The surface this binder covers, on an MPN domain-containing protein from Gammaproteobacteria, has two parts. One is a helix with hydrophobic side chains beside positively charged arginines, and the other is a nearby loop rich in aromatic residues. Every structure and outcome here is computed, and none has been measured.

The target sequence is: MCHRLRAAAAAEPTREVCGLIGARDGVAVAHYPITNVAPDASRRYHMDPAAQIGAFRAMRLRGETLAAIYHSHPNGPPRPSPRDLREWAYPAALCLIIGLADGRARLQAWRWTPAGFIAHRLPVLRRA

The starting design, an 80-residue minibinder, is: MTAKEMFDKVIALLKKLAEEEPDNKAVKDAVENFEFAAEVQKEEGAKPQAVVKMLKSVLEKVPPSEKVEKAKKIVEEGLQ

In silico complex, binder last:
Amino acid sequence: MCHRLRAAAAAEPTREVCGLIGARDGVAVAHYPITNVAPDASRRYHMDPAAQIGAFRAMRLRGETLAAIYHSHPNGPPRPSPRDLREWAYPAALCLIIGLADGRARLQAWRWTPAGFIAHRLPVLRRA
Amino acid sequence: MTAKEMFDKVIALLKKLAEEEPDNKAVKDAVENFEFAAEVQKEEGAKPQAVVKMLKSVLEKVPPSEKVEKAKKIVEEGLQ
Repeated sequence: MCHRLRAAAAAEPTREVCGLIGARDGVAVAHYPITNVAPDASRRYHMDPAAQIGAFRAMRLRGETLAAIYHSHPNGPPRPSPRDLREWAYPAALCLIIGLADGRARLQAWRWTPAGFIAHRLPVLRRA
Repeated sequence: MTAKEMFDKVIALLKKLAEEEPDNKAVKDAVENFEFAAEVQKEEGAKPQAVVKMLKSVLEKVPPSEKVEKAKKIVEEGLQ
């Protein structure tokens, strides 16, 4: 999953990509890329609402739950911005950010708390 | 206001509009999208701000009416 997300961000290095990650039995099993419809997509993301509804519908039909929401920072680190924190509204989902600022796609996971985002360890899911 | 309360109020307005305009596909589509979104938001424990941009975009596709403007206002006020 992680290399797929890094590849998706690297394929569009000048705009923020975004999407949803579905899980089953605690395992990330589905990648739902969603069109970023923000007018200034180089600096922010806004998931296409129709596509977001469609992805949730697909998750329901497949027995998945929302595990994570991801987006990229074309010119920034894999860290949440003040806007990311202010606009985060799925408390149970992980926030995955792919930063491209240092010429490599770096993925970091963050868990929301009322006091802000805290770093979350990604290697919890092992490749058996 | 909770995300569920916001959805319930908006869906009620749109369903009433759908009864008044039964051949209006945009209204019918909006009702279906909101009903489905409400089920997902309940299951995922979403906050009202998760849905504000989504609901506003769905409502912008519905022709202007008094009920649509009221629904937009409920969505805007749901963050406050």

At the outset, the binder's second and third helices meet the target's helix around Pro49, Ile53, Phe56, Arg57 and Arg60. The binder loop connecting them lies against the target's loop at Ala89, Tyr90 and Pro91. Each mutant is made from, and compared with, the best design so far, which we call the parent sequence.

## Valine at position 50

We begin with p.Ala50Val, which is predicted to bind worse. In the parent sequence, this alanine on the binder's third helix rests against the target's Ala89 and Tyr90. Valine's branched side chain may be too bulky there, although the mutant has no reliable modelled placement to confirm that. We keep alanine.

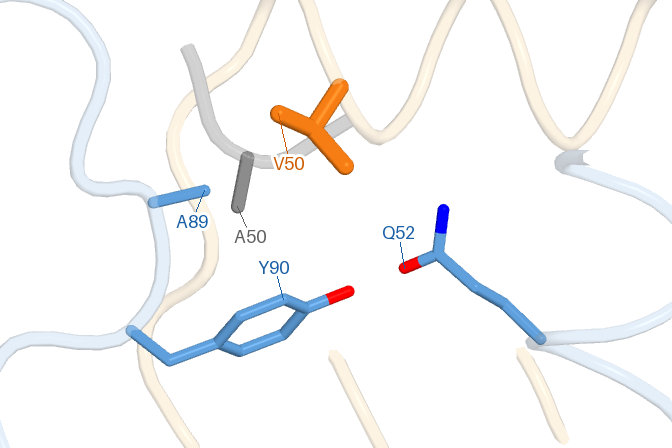
The edit p.Ala50Val is shown near the target's Gln52, Ala89 and Tyr90, with the old side chain gray, the new one orange and target residues blue. The close-ups each come from a single predicted structure, whose polar contacts are dashed; the discussion ignores those that don't recur across predictions.

## Asparagine at position 53

With p.Lys53Asn, computed binding is essentially unchanged. The binder's Lys53, on the third helix, touches the target's His46 and forms a salt bridge with its Glu87. Neutral asparagine cannot make that bridge, so the pairing seems dispensable, though the mutant's own contacts are uncertain. The lysine stays.

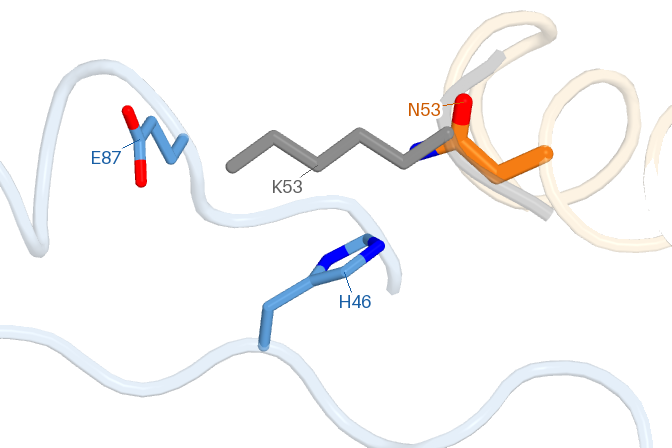
Here is p.Lys53Asn beside the target's His46 and Glu87.

## Glycine at position 46

The calculation disfavors p.Ala46Gly. Ala46, in the binder's connecting loop, leans on the target's Tyr90. Glycine removes the methyl group and makes the backbone more flexible, and either could be costly. The mutant's position on the target is unresolved, and we leave the edit behind.

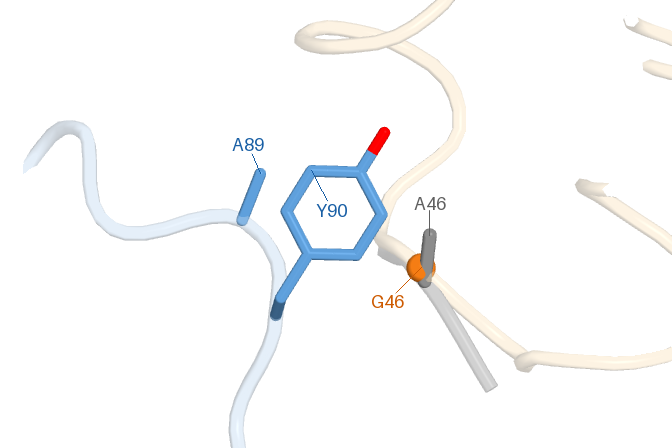
This view shows p.Ala46Gly with the target's Ala89 and Tyr90.

## Tyrosine at position 36

Computed binding goes down with p.Phe36Tyr. From the binder's second helix, Phe36 lies against the target's Ile53, Phe56 and Arg57. Tyrosine extends the rigid ring by a hydroxyl that may be hard to accommodate, but there is no dependable model of this complex to check. Phenylalanine remains.

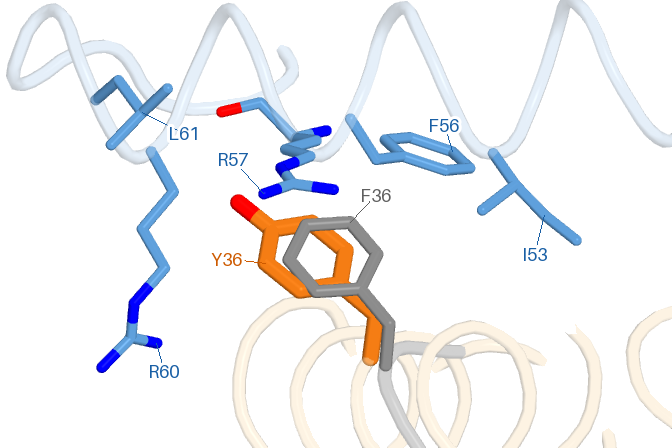
The edit p.Phe36Tyr appears among the target's Ile53, Phe56, Arg57, Arg60 and Leu61.

## Glutamate at position 36

For p.Phe36Glu, the prediction is about level with the parent sequence. Glutamate keeps the contacts with the target's Ile53, Phe56 and Arg57 and adds a salt bridge to Arg60. Elsewhere, binder Lys47 gains contact with target Trp88, while binder Ala50 loses target Tyr90.

Evidently the position needs no aromatic ring, and the charge pairing may offset the loss of hydrophobic surface. The edit is not adopted.

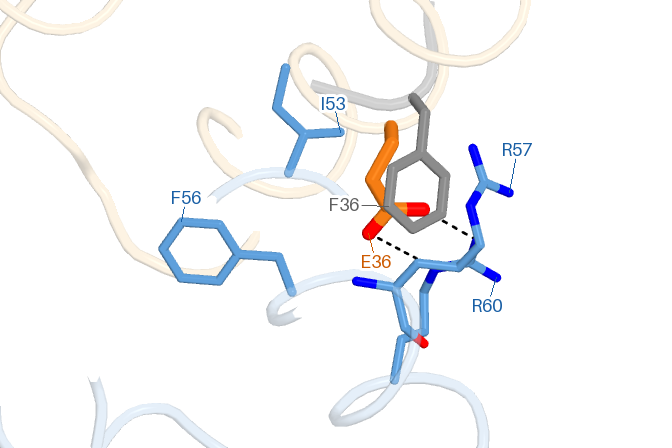
We see p.Phe36Glu with the target's Ile53, Phe56, Arg57 and Arg60.

## Serine at position 50

The edit p.Ala50Ser is predicted to destabilize the complex, so it is dropped. Serine puts a hydroxyl where the binder's alanine meets the target's Ala89 and Tyr90, and the new arrangement cannot be modelled with confidence. Taken with valine, this suggests a site that wants something both small and nonpolar.

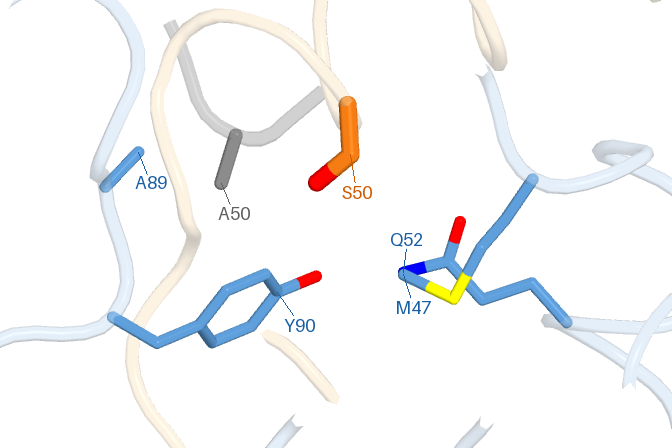
The p.Ala50Ser mutant is laid onto the parent sequence's pose, near the target's Met47, Gln52, Ala89 and Tyr90.

## Aspartate at 33, isoleucine at 36

The double mutant p.Asn33Asp/p.Phe36Ile is predicted to bind better and becomes the parent sequence. On the binder's second helix, Asp33 keeps asparagine's contact with the target's Ile53 and adds a salt bridge to Arg57. Ile36 touches the target's Phe56, Arg57 and Arg60, where phenylalanine touched Ile53, Phe56 and Arg57.

Other contacts shift too. Binder Lys47 trades the target's Pro91 and Trp112 for Trp88, binder Met54 reaches target Phe56, and binder Glu43 loses its bridge to target Arg60. An acid beside an aliphatic side chain plausibly suits this basic, partly hydrophobic helix, but neither edit is tested alone, so we cannot divide the credit.

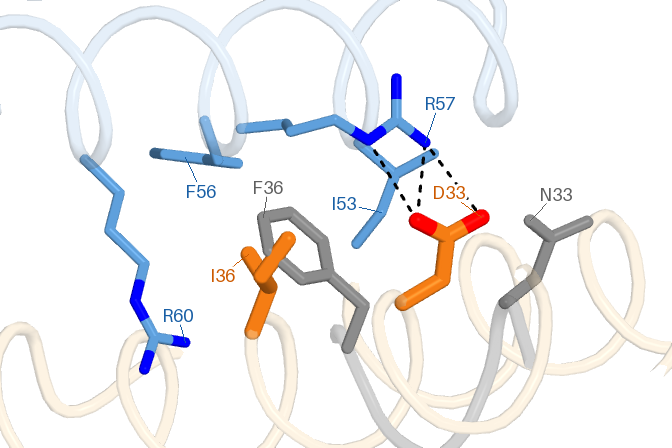
The pair p.Asn33Asp/p.Phe36Ile is drawn with the target's Ile53, Phe56, Arg57 and Arg60.

## Leucine at position 36

Making p.Ile36Leu leaves predicted binding about where it is. Leucine meets the same target residues, Phe56, Arg57 and Arg60, and the bridge from binder Glu43 to Arg60 returns. The site seems indifferent to where this side chain branches. We continue with isoleucine.

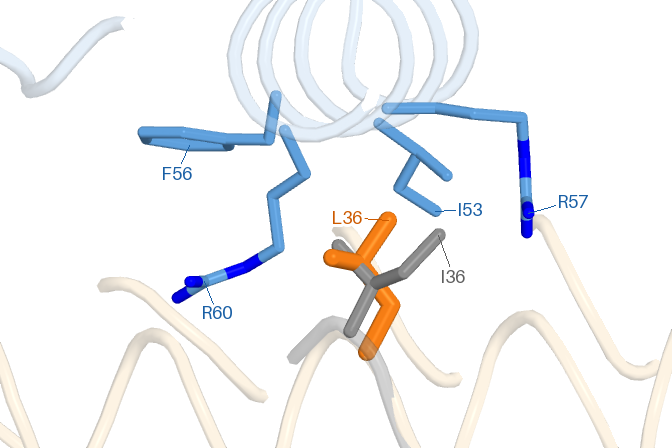
This close-up places p.Ile36Leu against the target's Ile53, Phe56, Arg57 and Arg60.

## Lysine at position 39

The calculation is roughly neutral toward p.Glu39Lys. Glu39, on the binder's second helix, forms a salt bridge with the target's Arg60. Lysine still touches that arginine but brings a like charge close to it. Meanwhile binder Glu43 picks up a bridge to Arg60, which may compensate. Glu39 is retained.

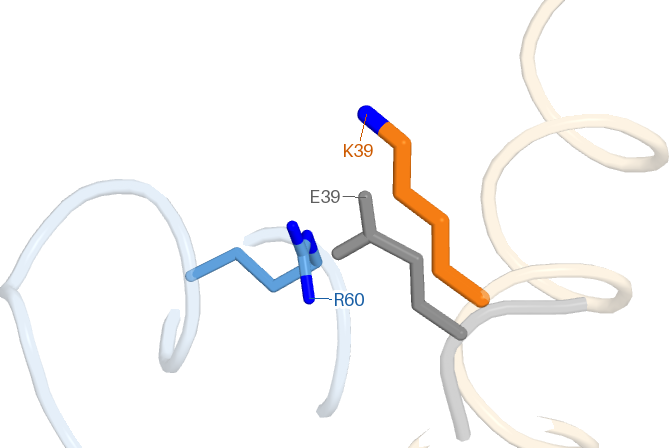
Here p.Glu39Lys is shown next to the target's Arg60.

## Arginine at position 37

With p.Ala37Arg, the mutant is predicted to bind far worse. This alanine on the binder's second helix only grazes the target's Ile53, but a faint contact need not mean spare room. A long, charged side chain probably crowds the interface, though no trustworthy placement emerges to show it. We discard the edit.

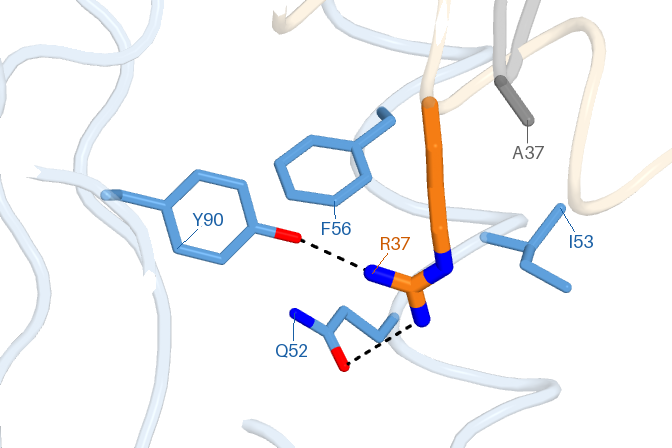
The edit p.Ala37Arg is seen with the target's Gln52, Ile53, Phe56 and Tyr90.

## Asparagine at position 46

Computed binding drops sharply with p.Ala46Asn, which is also set aside. A larger, polar amide replaces the binder methyl that rests on the target's Tyr90, and the resulting contacts are uncertain. Since glycine is disfavored too, alanine appears to supply a small nonpolar contact that neither replacement can match.

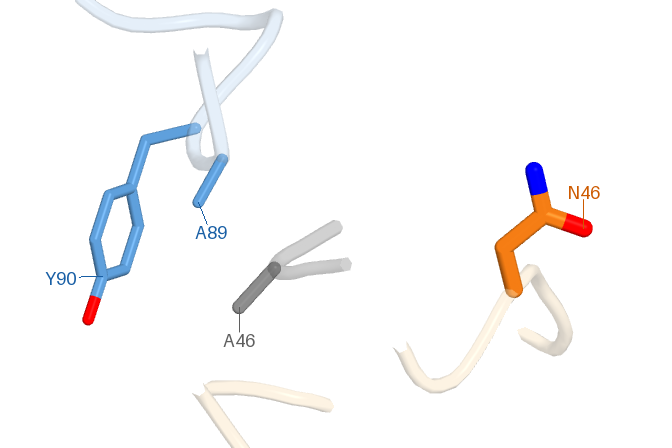
The p.Ala46Asn mutant is overlaid on the parent sequence's pose, beside the target's Ala89 and Tyr90.

## Alanine at position 10

The edit p.Val10Ala is predicted to stabilize the complex, and we carry it forward. Position 10 is in the binder's first helix, and neither residue makes lasting contact with the target. Elsewhere, binder Glu44 gains a hydrogen bond to the backbone of target Leu66, binder Lys47 regains target Pro91, and binder Met54 loses target Gln52. The smaller side chain may let the helices settle differently, an indirect effect that these contacts cannot establish.

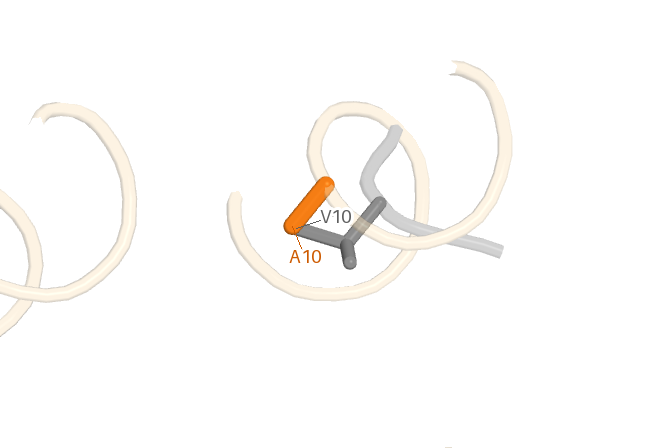
This is p.Val10Ala, with no target residue close enough to draw.

## Glutamate at position 4

Computed binding goes up with p.Lys4Glu, giving us a new parent sequence. This first-helix position also lies off the interface, yet binder Ala37 now sits against target Ile53, and binder Met54 recovers target Gln52. Glutamate often suits the start of a helix, and a more negative binder might complement the target's arginines. Both explanations are conjecture.

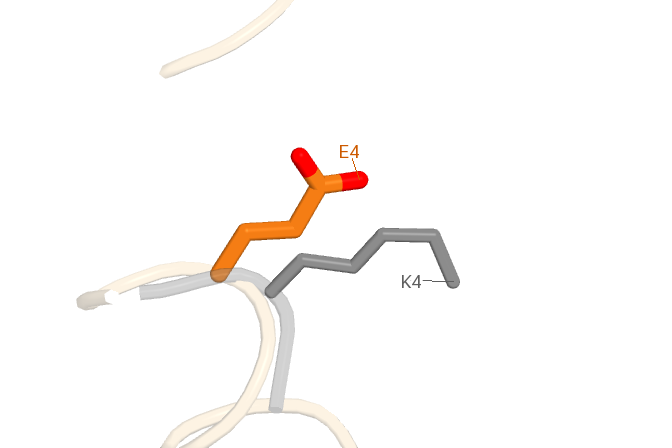
The edit p.Lys4Glu is shown without target residues, as none is near enough.

## Glutamate at position 47

Our next mutant, p.Lys47Glu, is disfavored by the calculation. From the binder's loop, Lys47 hydrogen bonds to the backbone of the target's Trp88, makes a backbone-to-backbone hydrogen bond with Ala89, and touches Ala89 and Pro91. Glutamate keeps all of this except the Trp88 bond. Lysine can donate a hydrogen bond to a backbone carbonyl and a carboxylate cannot, which likely explains the difference. We keep lysine.

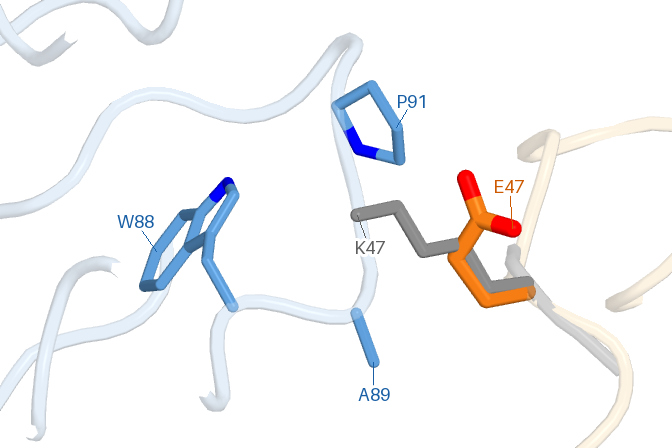
We see p.Lys47Glu alongside the target's Trp88, Ala89 and Pro91.

## Glutamine at position 32

The edit p.Glu32Gln is predicted to bind worse and is not kept. In this parent sequence, Glu32 on the binder's second helix forms a salt bridge with the target's Arg57. Glutamine holds no persistent contact, and binder Ile36 and Ala37 both lose target Ile53. Because the two side chains are similar in size, the charge is probably what helps seat this helix.

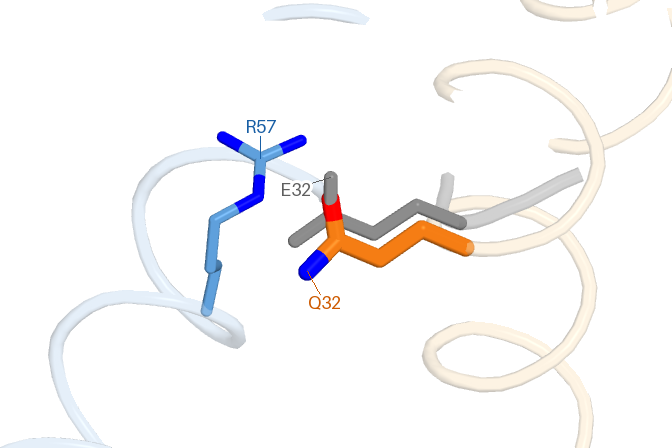
The view shows p.Glu32Gln and the target's Arg57.

## Alanine at position 78

The calculation favors p.Gly78Ala, and it joins the parent sequence. Position 78 is in the binder's fourth helix, where neither residue engages the target, so contacts do not explain the gain. Alanine forms helices more readily than glycine and may steady the binder's fold.

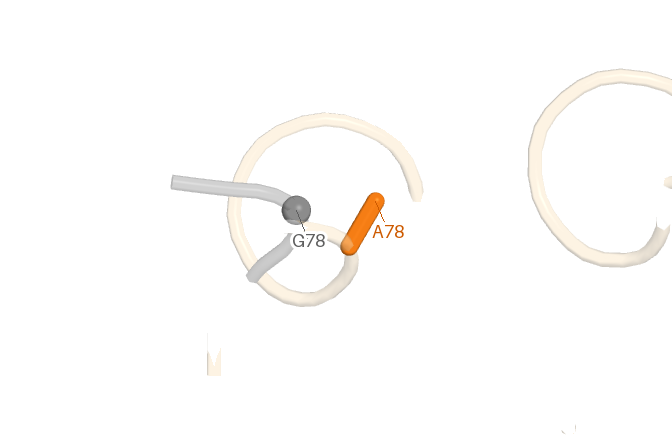
Here is p.Gly78Ala, too far from the target for any of its residues to be drawn.

## Phenylalanine at position 54

For p.Met54Phe, the prediction is a strongly destabilized complex. Met54, on the binder's third helix, nestles among the target's Pro49, Gln52, Ile53 and Phe56. Phenylalanine loses Phe56, and the second helix suffers too: binder Ile36 loses target Phe56, Ala37 loses Ile53, and Val40 loses Tyr90. A rigid ring may prop apart surfaces that flexible methionine lets close. Methionine stays.

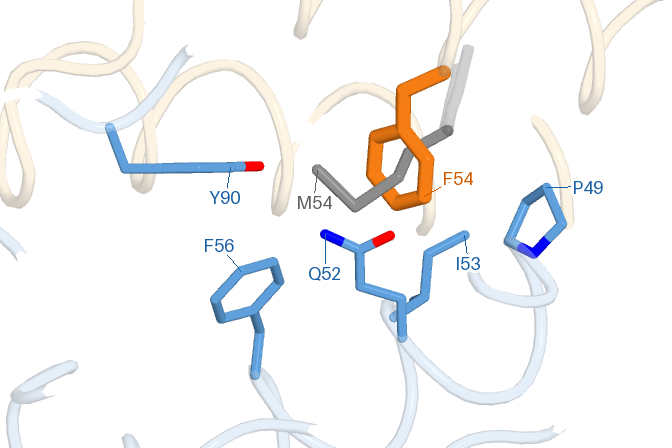
The edit p.Met54Phe is drawn among the target's Pro49, Gln52, Ile53, Phe56 and Tyr90.

## Glutamine at 32, isoleucine at 40

Together, p.Glu32Gln/p.Val40Ile are predicted to bind much worse, and neither is adopted. Binder position 32 now only brushes the target's Arg57, with either side chain. Ile40, on the same helix, touches the target's Phe56 and Tyr90 just as valine does, so the contacts offer no clear explanation. Crowding by isoleucine is possible, but glutamine alone is disfavored in an earlier parent sequence, and we cannot assign the loss to either edit.

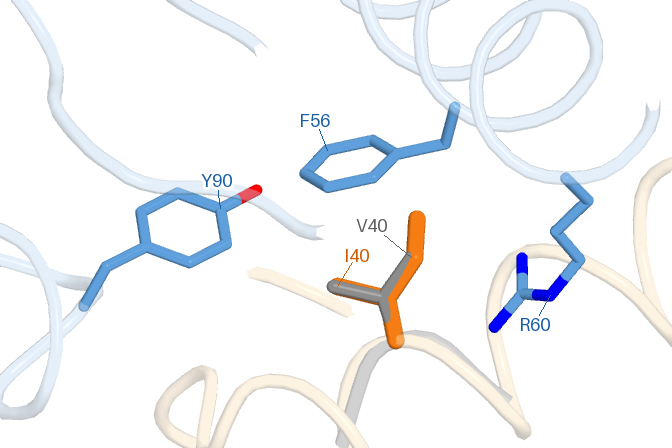
The p.Val40Ile edit of this mutant is shown with the target's Phe56, Arg60 and Tyr90.

## The design and its target

The best design overall carries p.Lys4Glu/p.Val10Ala/p.Asn33Asp/p.Phe36Ile/p.Gly78Ala. It is predicted to bind far better than the starting design, and its interface is modelled with confidence.

Its sequence is: MTAEEMFDKAIALLKKLAEEEPDNKAVKDAVEDFEIAAEVQKEEGAKPQAVVKMLKSVLEKVPPSEKVEKAKKIVEEALQ

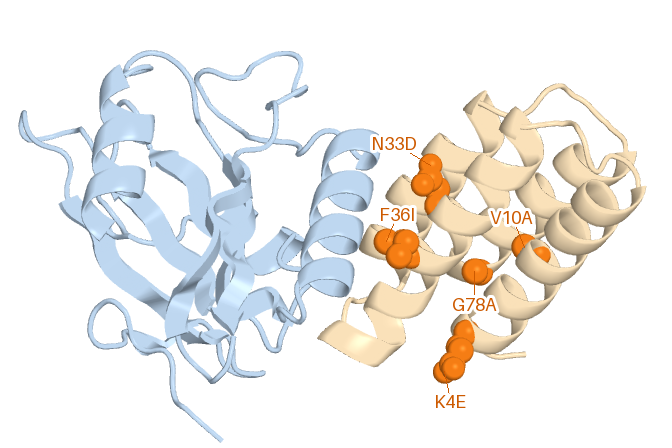
The whole final complex is shown with the target pale blue, the binder pale orange, and side chains that differ from the start as orange spheres.

So what does this target want? Along its helix, the predictions favor moderately sized hydrophobic side chains: binder Met54 among the target's Pro49, Gln52, Ile53 and Phe56, isoleucine or leucine at binder position 36, and Val40 spanning the target's Phe56 and Tyr90. Near the target's Arg57 they favor acids, namely binder Glu32 and Asp33, the latter tested only together with Ile36. The salt bridges from binder Glu39 and Lys53 appear to matter less.

At the target's loop, the predictions favor small, nonpolar alanines at binder positions 46 and 50 against Tyr90, with Lys47 bonding to the backbone of Trp88 and Ala89. Binder Glu44 adds a backbone bond at the target's Leu66. Away from the interface, they favor binder Glu4, Ala10 and Ala78, possibly through the binder's own fold or charge.

The changes to avoid in the binder, by these predictions, are arginine at 37, phenylalanine at 54, tyrosine at 36, glutamate at 47, loss of the charge at 32, and larger, more polar or more flexible replacements for the alanines facing the target's Tyr90.